# Side-chain swaps in a nanobody against Ribonuclease VapC

Target, Ribonuclease VapC: MTAAIDTNVLAYAQGVNDPARLSEAEALLRAIGTNAVLPTIVLAELFYVLIRKGRRTHAEARDIVLEWARVIPVLQQRPHWLNAAVELAAAHRLGIWDAAILDAAADAGCELLLSEDMQHGFRWRGVTVVDPFAQPDHPLLERLRAES

Starting nanobody, numbered sequentially along the chain: QVQLQESGGGLVQAGGSLRLSCAASGRTSTILAMGWFRQAPGKEREFVAAIRSILGPTKYVDSVKGRFTISRDNSKNTVYLEMNSLKPEDTAVYYCGALTTSTDDWDNPELYRYWGQGTQVTVSS

Folding the sequences together gives this model.
């Protein structure tokens, strides 16, 4: 079982947005281990978040993003991802970047996308969106931890 | 911008145990790894163990595998080296280092920008 990780989970693990969530986000990511994957759009968004909200310099943000990419496997966007993303976003009223992340997760065969901001329980092309902070006991999330 | 303070060194008999601590302060959010290095008299500083800040992967020099364990507290500001089954050849000054650049070469002391003052470990036979 493989789970794609949305930007807000990494932001929490970096102490950004809500420092109270740092330990929970880290524990989640350690428990998943090598069954987690990072879409490239998520890493690009993290770079922005670290600078704008996290008060890191560009050089610090570069090193942090590259370090995440060393620790968790990175998913590339497929060719023509934009076509799929805009159709998904229009059909389900998703933000374009959320749709791009979901498309990447689906193309990679992920069963889960861990996201606070997308609709919890949304399912598309075999990917189920789960809010790991609101639903830490979700059956798919528990299976992911057990298989890690 | 980062300050490191080691503690926990001392004199111990062969086969004994010690626990070293390294407390980081300052701009600790820039730390990507913390490592333990050691220097015996007349020798160069050599790698012992390191732990990455993100998700905690560890690395050890072969001569200490199975005997030493590197770990950290929940804040990530303090790193520990638990040393068991100590041998006279482990006698050295142990230094804590902090790495602020992303690299695969995290066992290379030349890439570590910040260092503590060191703590003496002496293992008597």
């Amino acid at each position: 079982m493989t789970a794609a990780i949305d930007t807000n989970v990494l932001a929490y693990a970096q102490g950004v947005n809500d420092p109270a969530r740092l330990s929970e986000a880290e524990a989640l990511l350690r428990a998943i281990g090598t069954n987690a994957v990072l879409p490239t759009i998520v890493l690009a968004e993290l770079f922005y978040v670290l600078i704008r909200k996290g008060r890191r310099t560009h050089a610090e943000a570069r090193d942090i993003v590259l370090e995440w990419a060393r620790v968790i496997p990175v998913l590339q966007q497929r060719p023509h991802w934009l076509n799929a993303a805009v159709e998904l976003a229009a059909a389900h009223r998703l933000g374009i970047w959320d749709a791009a992340i979901l498309d990447a997760a689906a193309d990679a065969g992920c069963e889960l996308l861990l996201s606070e901001d997308m609709q919890h329980g949304f399912r598309w092309r075999g990917v189920t969106v789960v809010d790991p902070f609101a639903q830490p006991d979700h059956p798919l999330l528990e299976r992911l931890r057990a298989e890690s | 911008q980062v300050q490191l303070q080691e503690s926990g060194g001392g004199l111990v008999q062969a086969g004994g145990s010690l626990r070293l601590s390294c407390a980081a302060s300052g701009r600790t959010s820039t730390i990507l790894a913390m490592g333990w290095f050691r220097q015996a008299p007349g020798k160069e500083r050599e790698f012992v163990a390191a732990i990455r800040s993100i998700l905690g992967p560890t690395k050890y020099v072969d001569s200490v595998k199975g005997r030493f364990t590197i770990s950290r507290d929940n804040s990530k500001n303090t790193v520990y080296l638990e040393m068991n089954s100590l041998k006279p050849e482990d006698t050295a000054v142990y230094y804590c280092g902090a790495l602020t650049t992303s690299t695969d070469d995290w066992d290379n002391p030349e890439l570590y920008r910040y260092w503590g003052q060191g703590t003496q470990v002496t293992v008597s036979s």

All structures and binding outcomes here were computed, and none was measured in an experiment.

## L32H/T103Y/D104W

In the starting binder, the first baseline, Leu32 of CDR1 rested against target Asp63. In CDR3, Thr103 grazed target Glu67 and Arg70, and Asp104 formed a salt bridge with that arginine.

The mutant was predicted to bind far worse and had no reliable placement on the target. Added ring bulk or the loss of Asp104's charge may have been responsible.

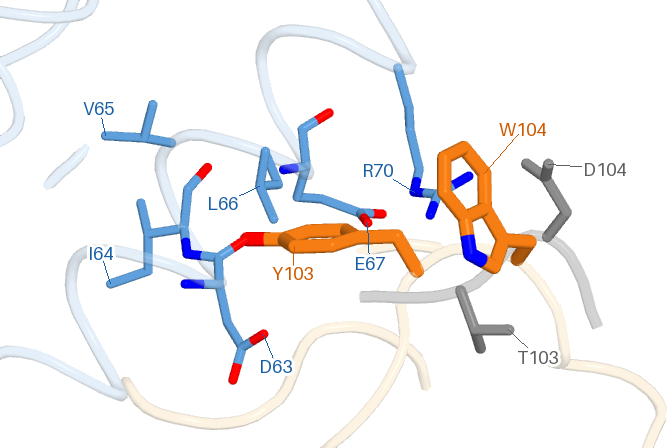
T103Y/D104W overlaid on the earlier pose near target Asp63, Glu67 and Arg70, with old side chains gray, new ones orange and target residues blue. Dashes in these pictures mark polar contacts in a single prediction; the text counts only contacts that most of the models share.

## T100N/P109E

In the binder's CDR3, Thr100 only brushed target Asp63, and Pro109 had no lasting contact.

The pair was predicted to be harmless but no improvement, so the baseline stayed. Asn100 and Glu109 remained just as peripheral, probably explaining the tolerance. Elsewhere, binder Leu32 reached target Ile64, and a hydrogen bond from binder Asn74 replaced binder Lys76's salt bridge to target Glu26.

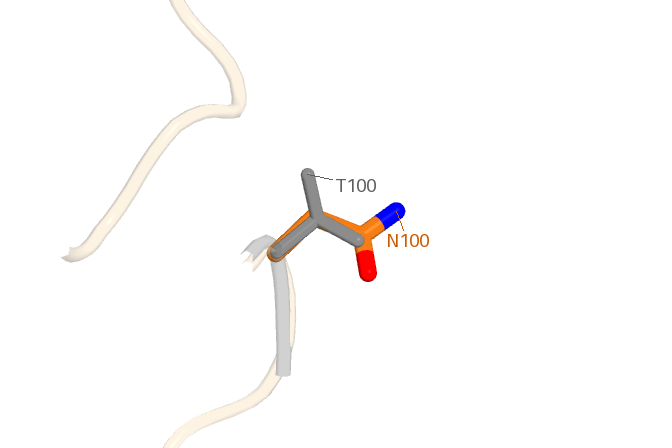
T100N, with no target residue near enough to draw.

## T30R/R52N/L55V/D104Q

Binder Thr30 lay against target Glu60, while Arg52 and Asp104 paired with target Glu67 and Arg70, respectively. Leu55 of CDR2 nestled among target Leu29, Trp68, Val71 and Ile72.

This combination was computed to be highly unfavorable, and its pose was uncertain. Removing charge pairs while shortening a hydrophobic anchor plausibly left too little to hold it.

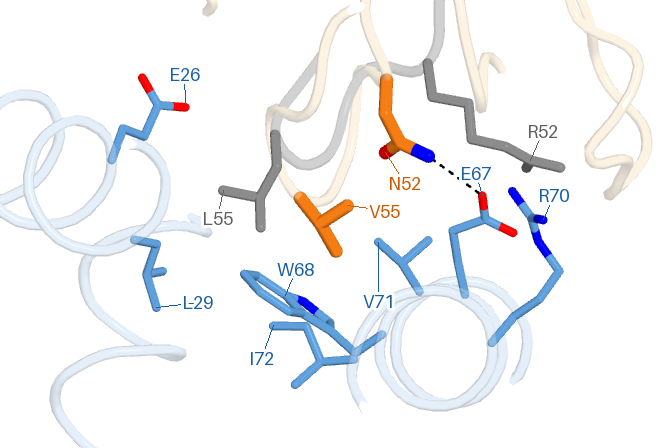
L55V/R52N with target Leu29, Glu67, Trp68, Arg70, Val71 and Ile72.

## L32T/R52I/S102A

Binder Leu32 touched target Asp63, and Arg52 bridged to target Glu67. Binder Ser102 fitted against target Asp63, Leu66 and Glu67, hydrogen-bonding to target Glu67 and Arg70.

The mutant was far inferior by the score, with no dependable binding geometry. Isoleucine cannot form a salt bridge and alanine lacks a hydroxyl, so target Glu67 may have lost its polar partners.

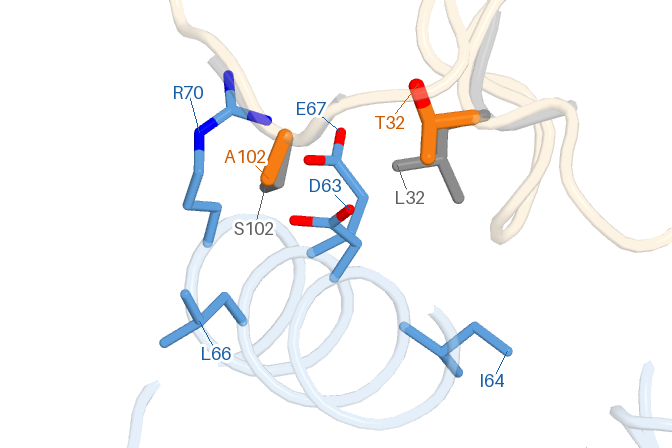
S102A/L32T with target Asp63, Ile64, Leu66, Glu67 and Arg70.

## T30V/W106Y

Binder Thr30 leaned on target Glu60, while Trp106 in CDR3 made no persistent contact.

The swaps were predicted to be helpful, and the mutant became the baseline. Val30 kept the contact and Tyr106 stayed clear. Binder Arg27 gained a hydrogen bond to target Arg55's backbone and binder Leu32 reached target Ile64, although binder Arg52 packed less against target Glu67. Valine has threonine's shape without its hydroxyl and may have settled CDR1, but Tyr106 could share the credit.

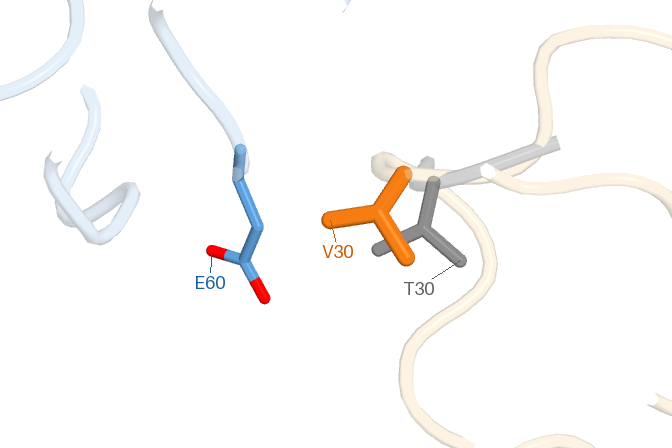
T30V beside target Glu60.

## S29A/L32N/S102K/T103I

Binder Ser29 skimmed target Arg56 and Ile64, and Thr103 skimmed target Glu67 and Arg70. Binder Leu32 now covered target Asp63, Ile64 and Glu67, while Ser102 hydrogen-bonded to target Asp63, Glu67 and Arg70.

The mutant was expected to be a much weaker binder and could not be placed with confidence. Lysine may have been too long for the serine's niche, and asparagine too polar to replace leucine.

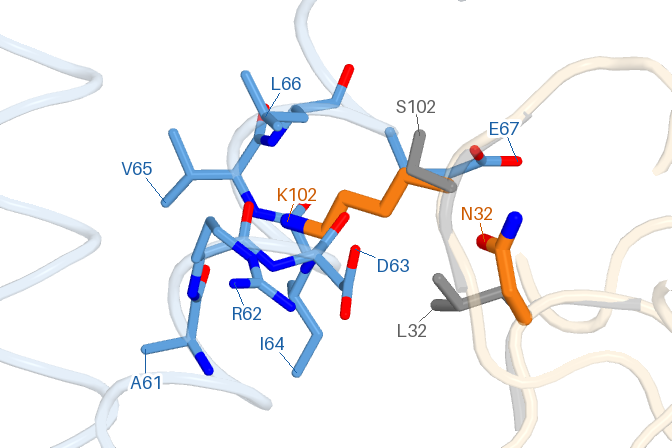
S102K/L32N overlaid on the earlier pose near target Asp63, Ile64, Leu66 and Glu67.

## S53E/D105E/N108S/P109V

Ser53 in the binder's CDR2 lightly touched target Glu26. Binder Asp105, Asn108 and Pro109 had no stable contacts.

The set was computed to be unfavorable and was dropped. Glu53 put a negative charge near target Glu26, suggesting repulsion. The other new residues stayed off the target, though binder Ser102 lost its backbone hydrogen bond to target Asp63.

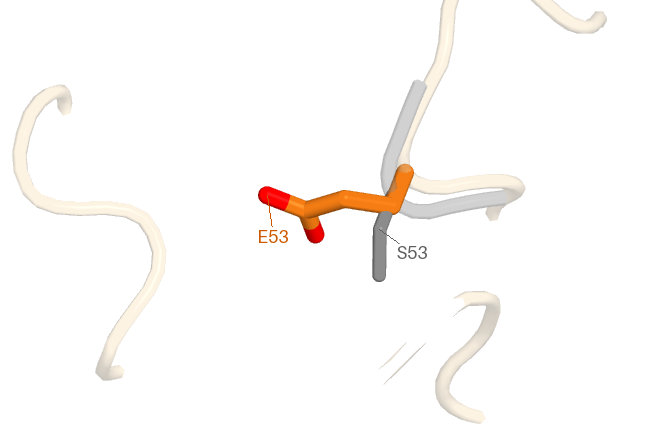
S53E, with no target residue within drawing range.

## S29D/T101I/D105N

Binder Ser29 sat at the fringe of target Arg56 and Ile64. Binder Thr101 grazed target Asp63, and Asp105 had no regular partner.

This mutant was superior by the score and took over as the baseline. Asp29 pressed against target Arg56 in a new salt bridge, while binder Arg27 lost its hydrogen bond to target Arg55. Ile101 and Asn105 added no contacts, making the charge pair the likeliest cause, although it was not tested alone.

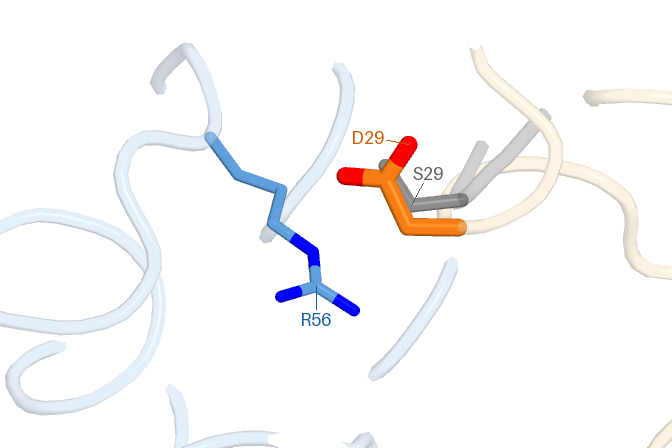
S29D beside target Arg56.

## L32F/G56N/D104N

Binder Leu32 lay across target Asp63, Ile64 and Glu67, Gly56 brushed target Arg30, and Asp104 paired with target Arg70.

Predicted binding was far worse. Phe32 and Asn56 kept their predecessors' neighbors, but Asn104 touched target Arg70 without a salt bridge. Binder Ser102 loosened from target Asp63 and Leu66, and binder Asp29 from target Arg56, although binder Leu55 gained contact with target Trp68. The missing charge, or displacement by the larger ring, could explain the decline.

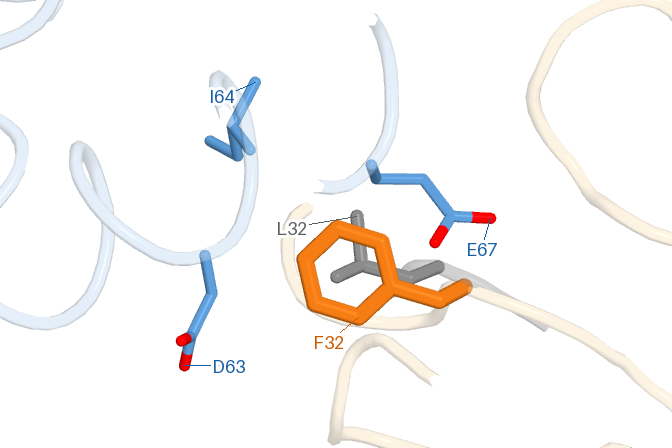
L32F with target Asp63, Ile64 and Glu67.

## R27E/T100R

Arg27 in the binder's CDR1 formed a salt bridge with target Glu60, and Thr100 made glancing contact with target Asp63.

The swaps were predicted to be very harmful. Glu27 had no lasting contact, Arg100 took over the bridge to target Glu60, and binder Leu32 slipped off target Ile64. A bridge from CDR3 apparently could not replace one from CDR1.

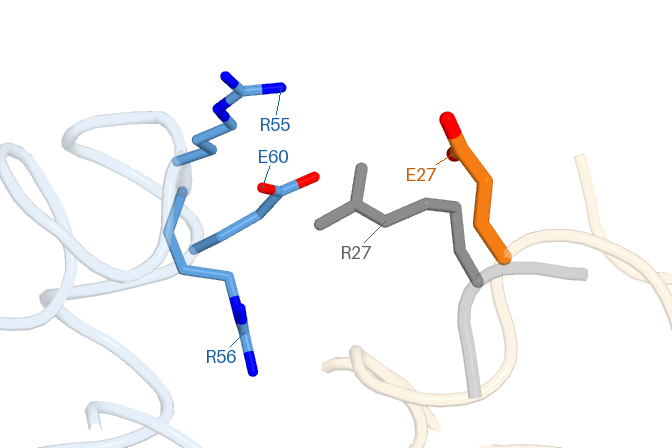
R27E with target Arg55, Arg56 and Glu60.

## P57K/L99N/L111V/R113Q

Binder Pro57 in CDR2 and Leu99, Leu111 and Arg113 in CDR3 all lacked consistent target contacts.

The mutant was expected to be a stronger binder and became the baseline. The new residues also stayed off the target, but binder Arg52 now lay against target Val71, and binder Asp104 against its partner, target Arg70. The loops may have shifted subtly, but the contacts did not reveal which swap mattered.

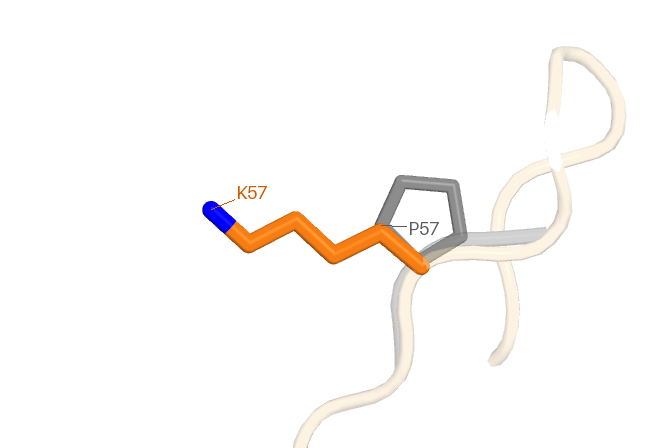
P57K, with no target residue close enough to show.

## D29I/L55N/T103L

Binder Asp29 held target Arg56 through a salt bridge and a backbone hydrogen bond. Binder Leu55 contacted target Leu29, Val71 and Ile72, with a backbone hydrogen bond to target Arg30. Binder Thr103 grazed target Glu67 and Arg70.

The mutant was computed to be strongly unfavorable, with no trustworthy pose. A greasy side chain facing a charge and a polar one facing a greasy patch were both probable mismatches.

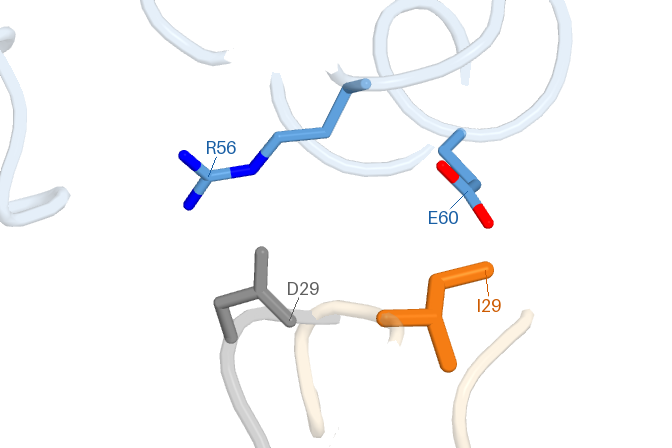
D29I overlaid on the earlier pose near target Arg56 and Glu60.

## L32N/T100R/I101N/S102G

Binder Leu32 spanned target Asp63, Ile64 and Glu67, and Ser102 hydrogen-bonded to target Asp63, Glu67 and Arg70. Binder Thr100 and Ile101 only skirted target Asp63.

The result was far inferior by the score. Asn32 kept only target Glu67, Asn101 and Gly102 made faint contacts, and binder Asp104 lost target Arg70. Arg100 bridged to target Glu60, seemingly too little to offset the loosened center.

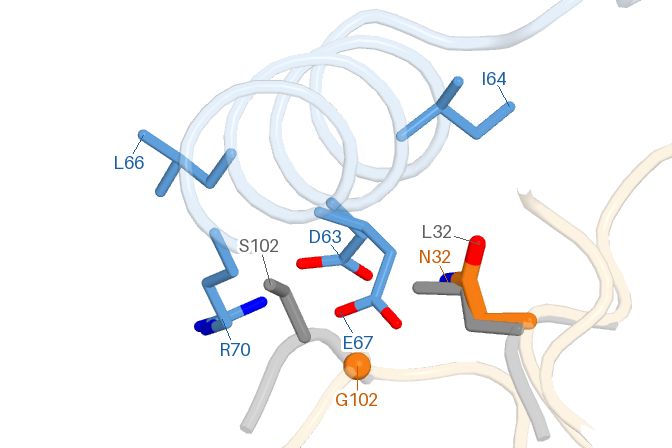
S102G/L32N with target Asp63, Ile64, Leu66, Glu67 and Arg70.

## G56T/S102E/T103P

Binder Gly56 brushed target Arg30, and Thr103 brushed target Glu67 and Arg70. Binder Ser102 hydrogen-bonded to both of the latter and to target Asp63.

The mutant was predicted to bind much worse. Thr56 gained a hydrogen bond to target Arg30, while Pro103's backbone and Glu102's charge engaged target Arg70. However, Glu102 lacked serine's hydrogen bonds and sat near the similarly charged target Glu67, and binder Leu55 lost its bond to target Arg30. These costs probably outweighed the gains.

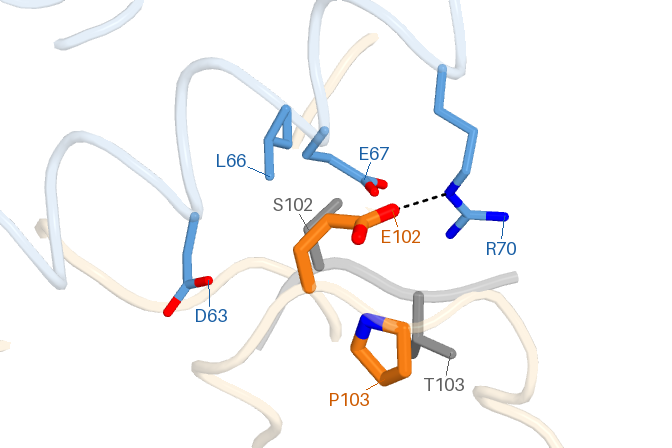
S102E/T103P with target Asp63, Leu66, Glu67 and Arg70.

## R27N/L55I/T100Q/T103A

Binder Arg27 paired with target Glu60, and Leu55 occupied the patch of target Leu29, Val71 and Ile72. Binder Thr100 grazed target Asp63, and Thr103 grazed target Glu67 and Arg70.

These swaps were predicted to be severely harmful, leaving the pose unresolved. Asparagine lacks arginine's charge, and isoleucine, though hydrophobic, branches earlier than leucine and may have fitted poorly.

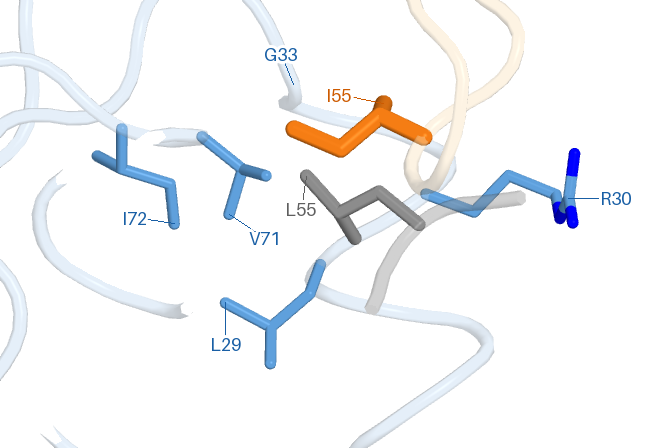
L55I with target Leu29, Arg30, Val71 and Ile72.

## L55P/G56K/S102A

Binder Leu55 lay on target Leu29, Val71 and Ile72, with Gly56 just reaching target Arg30. Binder Ser102 hydrogen-bonded to target Asp63, Glu67 and Arg70.

A far weaker binder was expected, and no convincing pose emerged. Proline may have distorted CDR2, lysine may have repelled target Arg30, and alanine offered no hydroxyl.

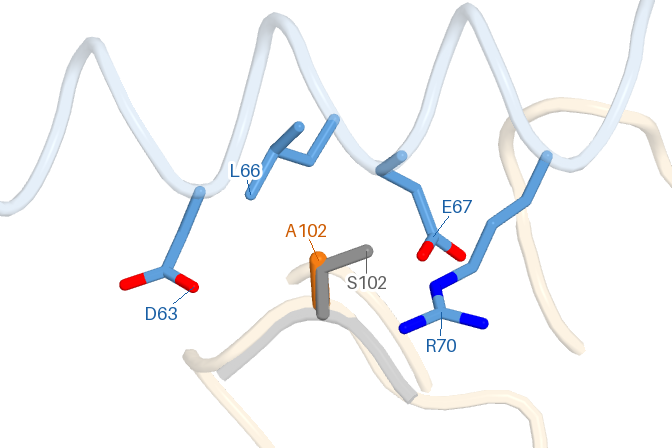
S102A overlaid on the earlier pose near target Asp63, Leu66, Glu67 and Arg70.

## R27S/S102D

Binder Arg27 bridged to target Glu60 despite the nearby positive charge of target Arg56. Binder Ser102 was tucked against target Asp63, Leu66 and Glu67, and bonded to target Arg70.

The pair was computed to be very unfavorable and gave no reliable pose. Ser27 could not maintain the salt bridge, and Asp102 would probably have been repelled by the surrounding acids.

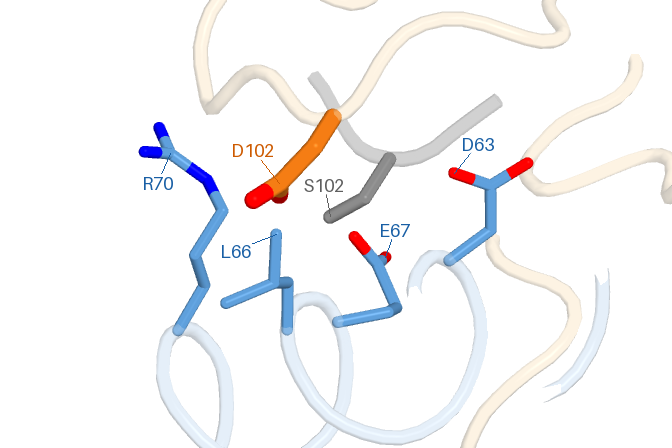
S102D with target Asp63, Leu66, Glu67 and Arg70.

## The final design and what the target wants

The best design combined T30V/W106Y, S29D/T101I/D105N and P57K/L99N/L111V/R113Q. It was predicted to bind far better than the start, with a confidently modelled interface.

Final sequence: QVQLQESGGGLVQAGGSLRLSCAASGRTDVILAMGWFRQAPGKEREFVAAIRSILGKTKYVDSVKGRFTISRDNSKNTVYLEMNSLKPEDTAVYYCGANTISTDNYDNPEVYQYWGQGTQVTVSS

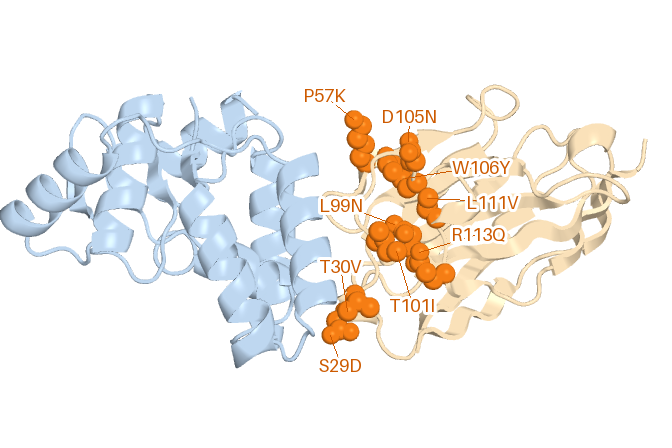
The final complex, with the target pale blue, the binder pale orange and side chains that differ from the start as orange spheres.

The predictions favor matched charges across this largely helical surface: binder Arg27 with target Glu60, Asp29 with target Arg56, Arg52 with target Glu67, Lys76 with target Glu26, and Asp104 with target Arg70. They favor hydrophobic residues at binder Ile54 and Leu55 for the patch around target Val71, leucine at binder position 32 over target Asp63, Ile64 and Glu67, and a compact valine at binder position 30. Binder position 102 appears to need serine's small, neutral hydroxyl between target Glu67 and Arg70.

Every mutant that replaced binder Arg27, Leu32, Arg52, Leu55, Ser102 or Asp104 was predicted to bind far worse, as was every one altering the lightly engaged Gly56 or Thr103. Because swaps came in groups, their individual roles remain inferences. The predictions argue against placing acids near target Glu26, Glu60 or Glu67, and against trading an established contact for a new one. They favor keeping the core intact and varying its edges and the loop positions just outside it.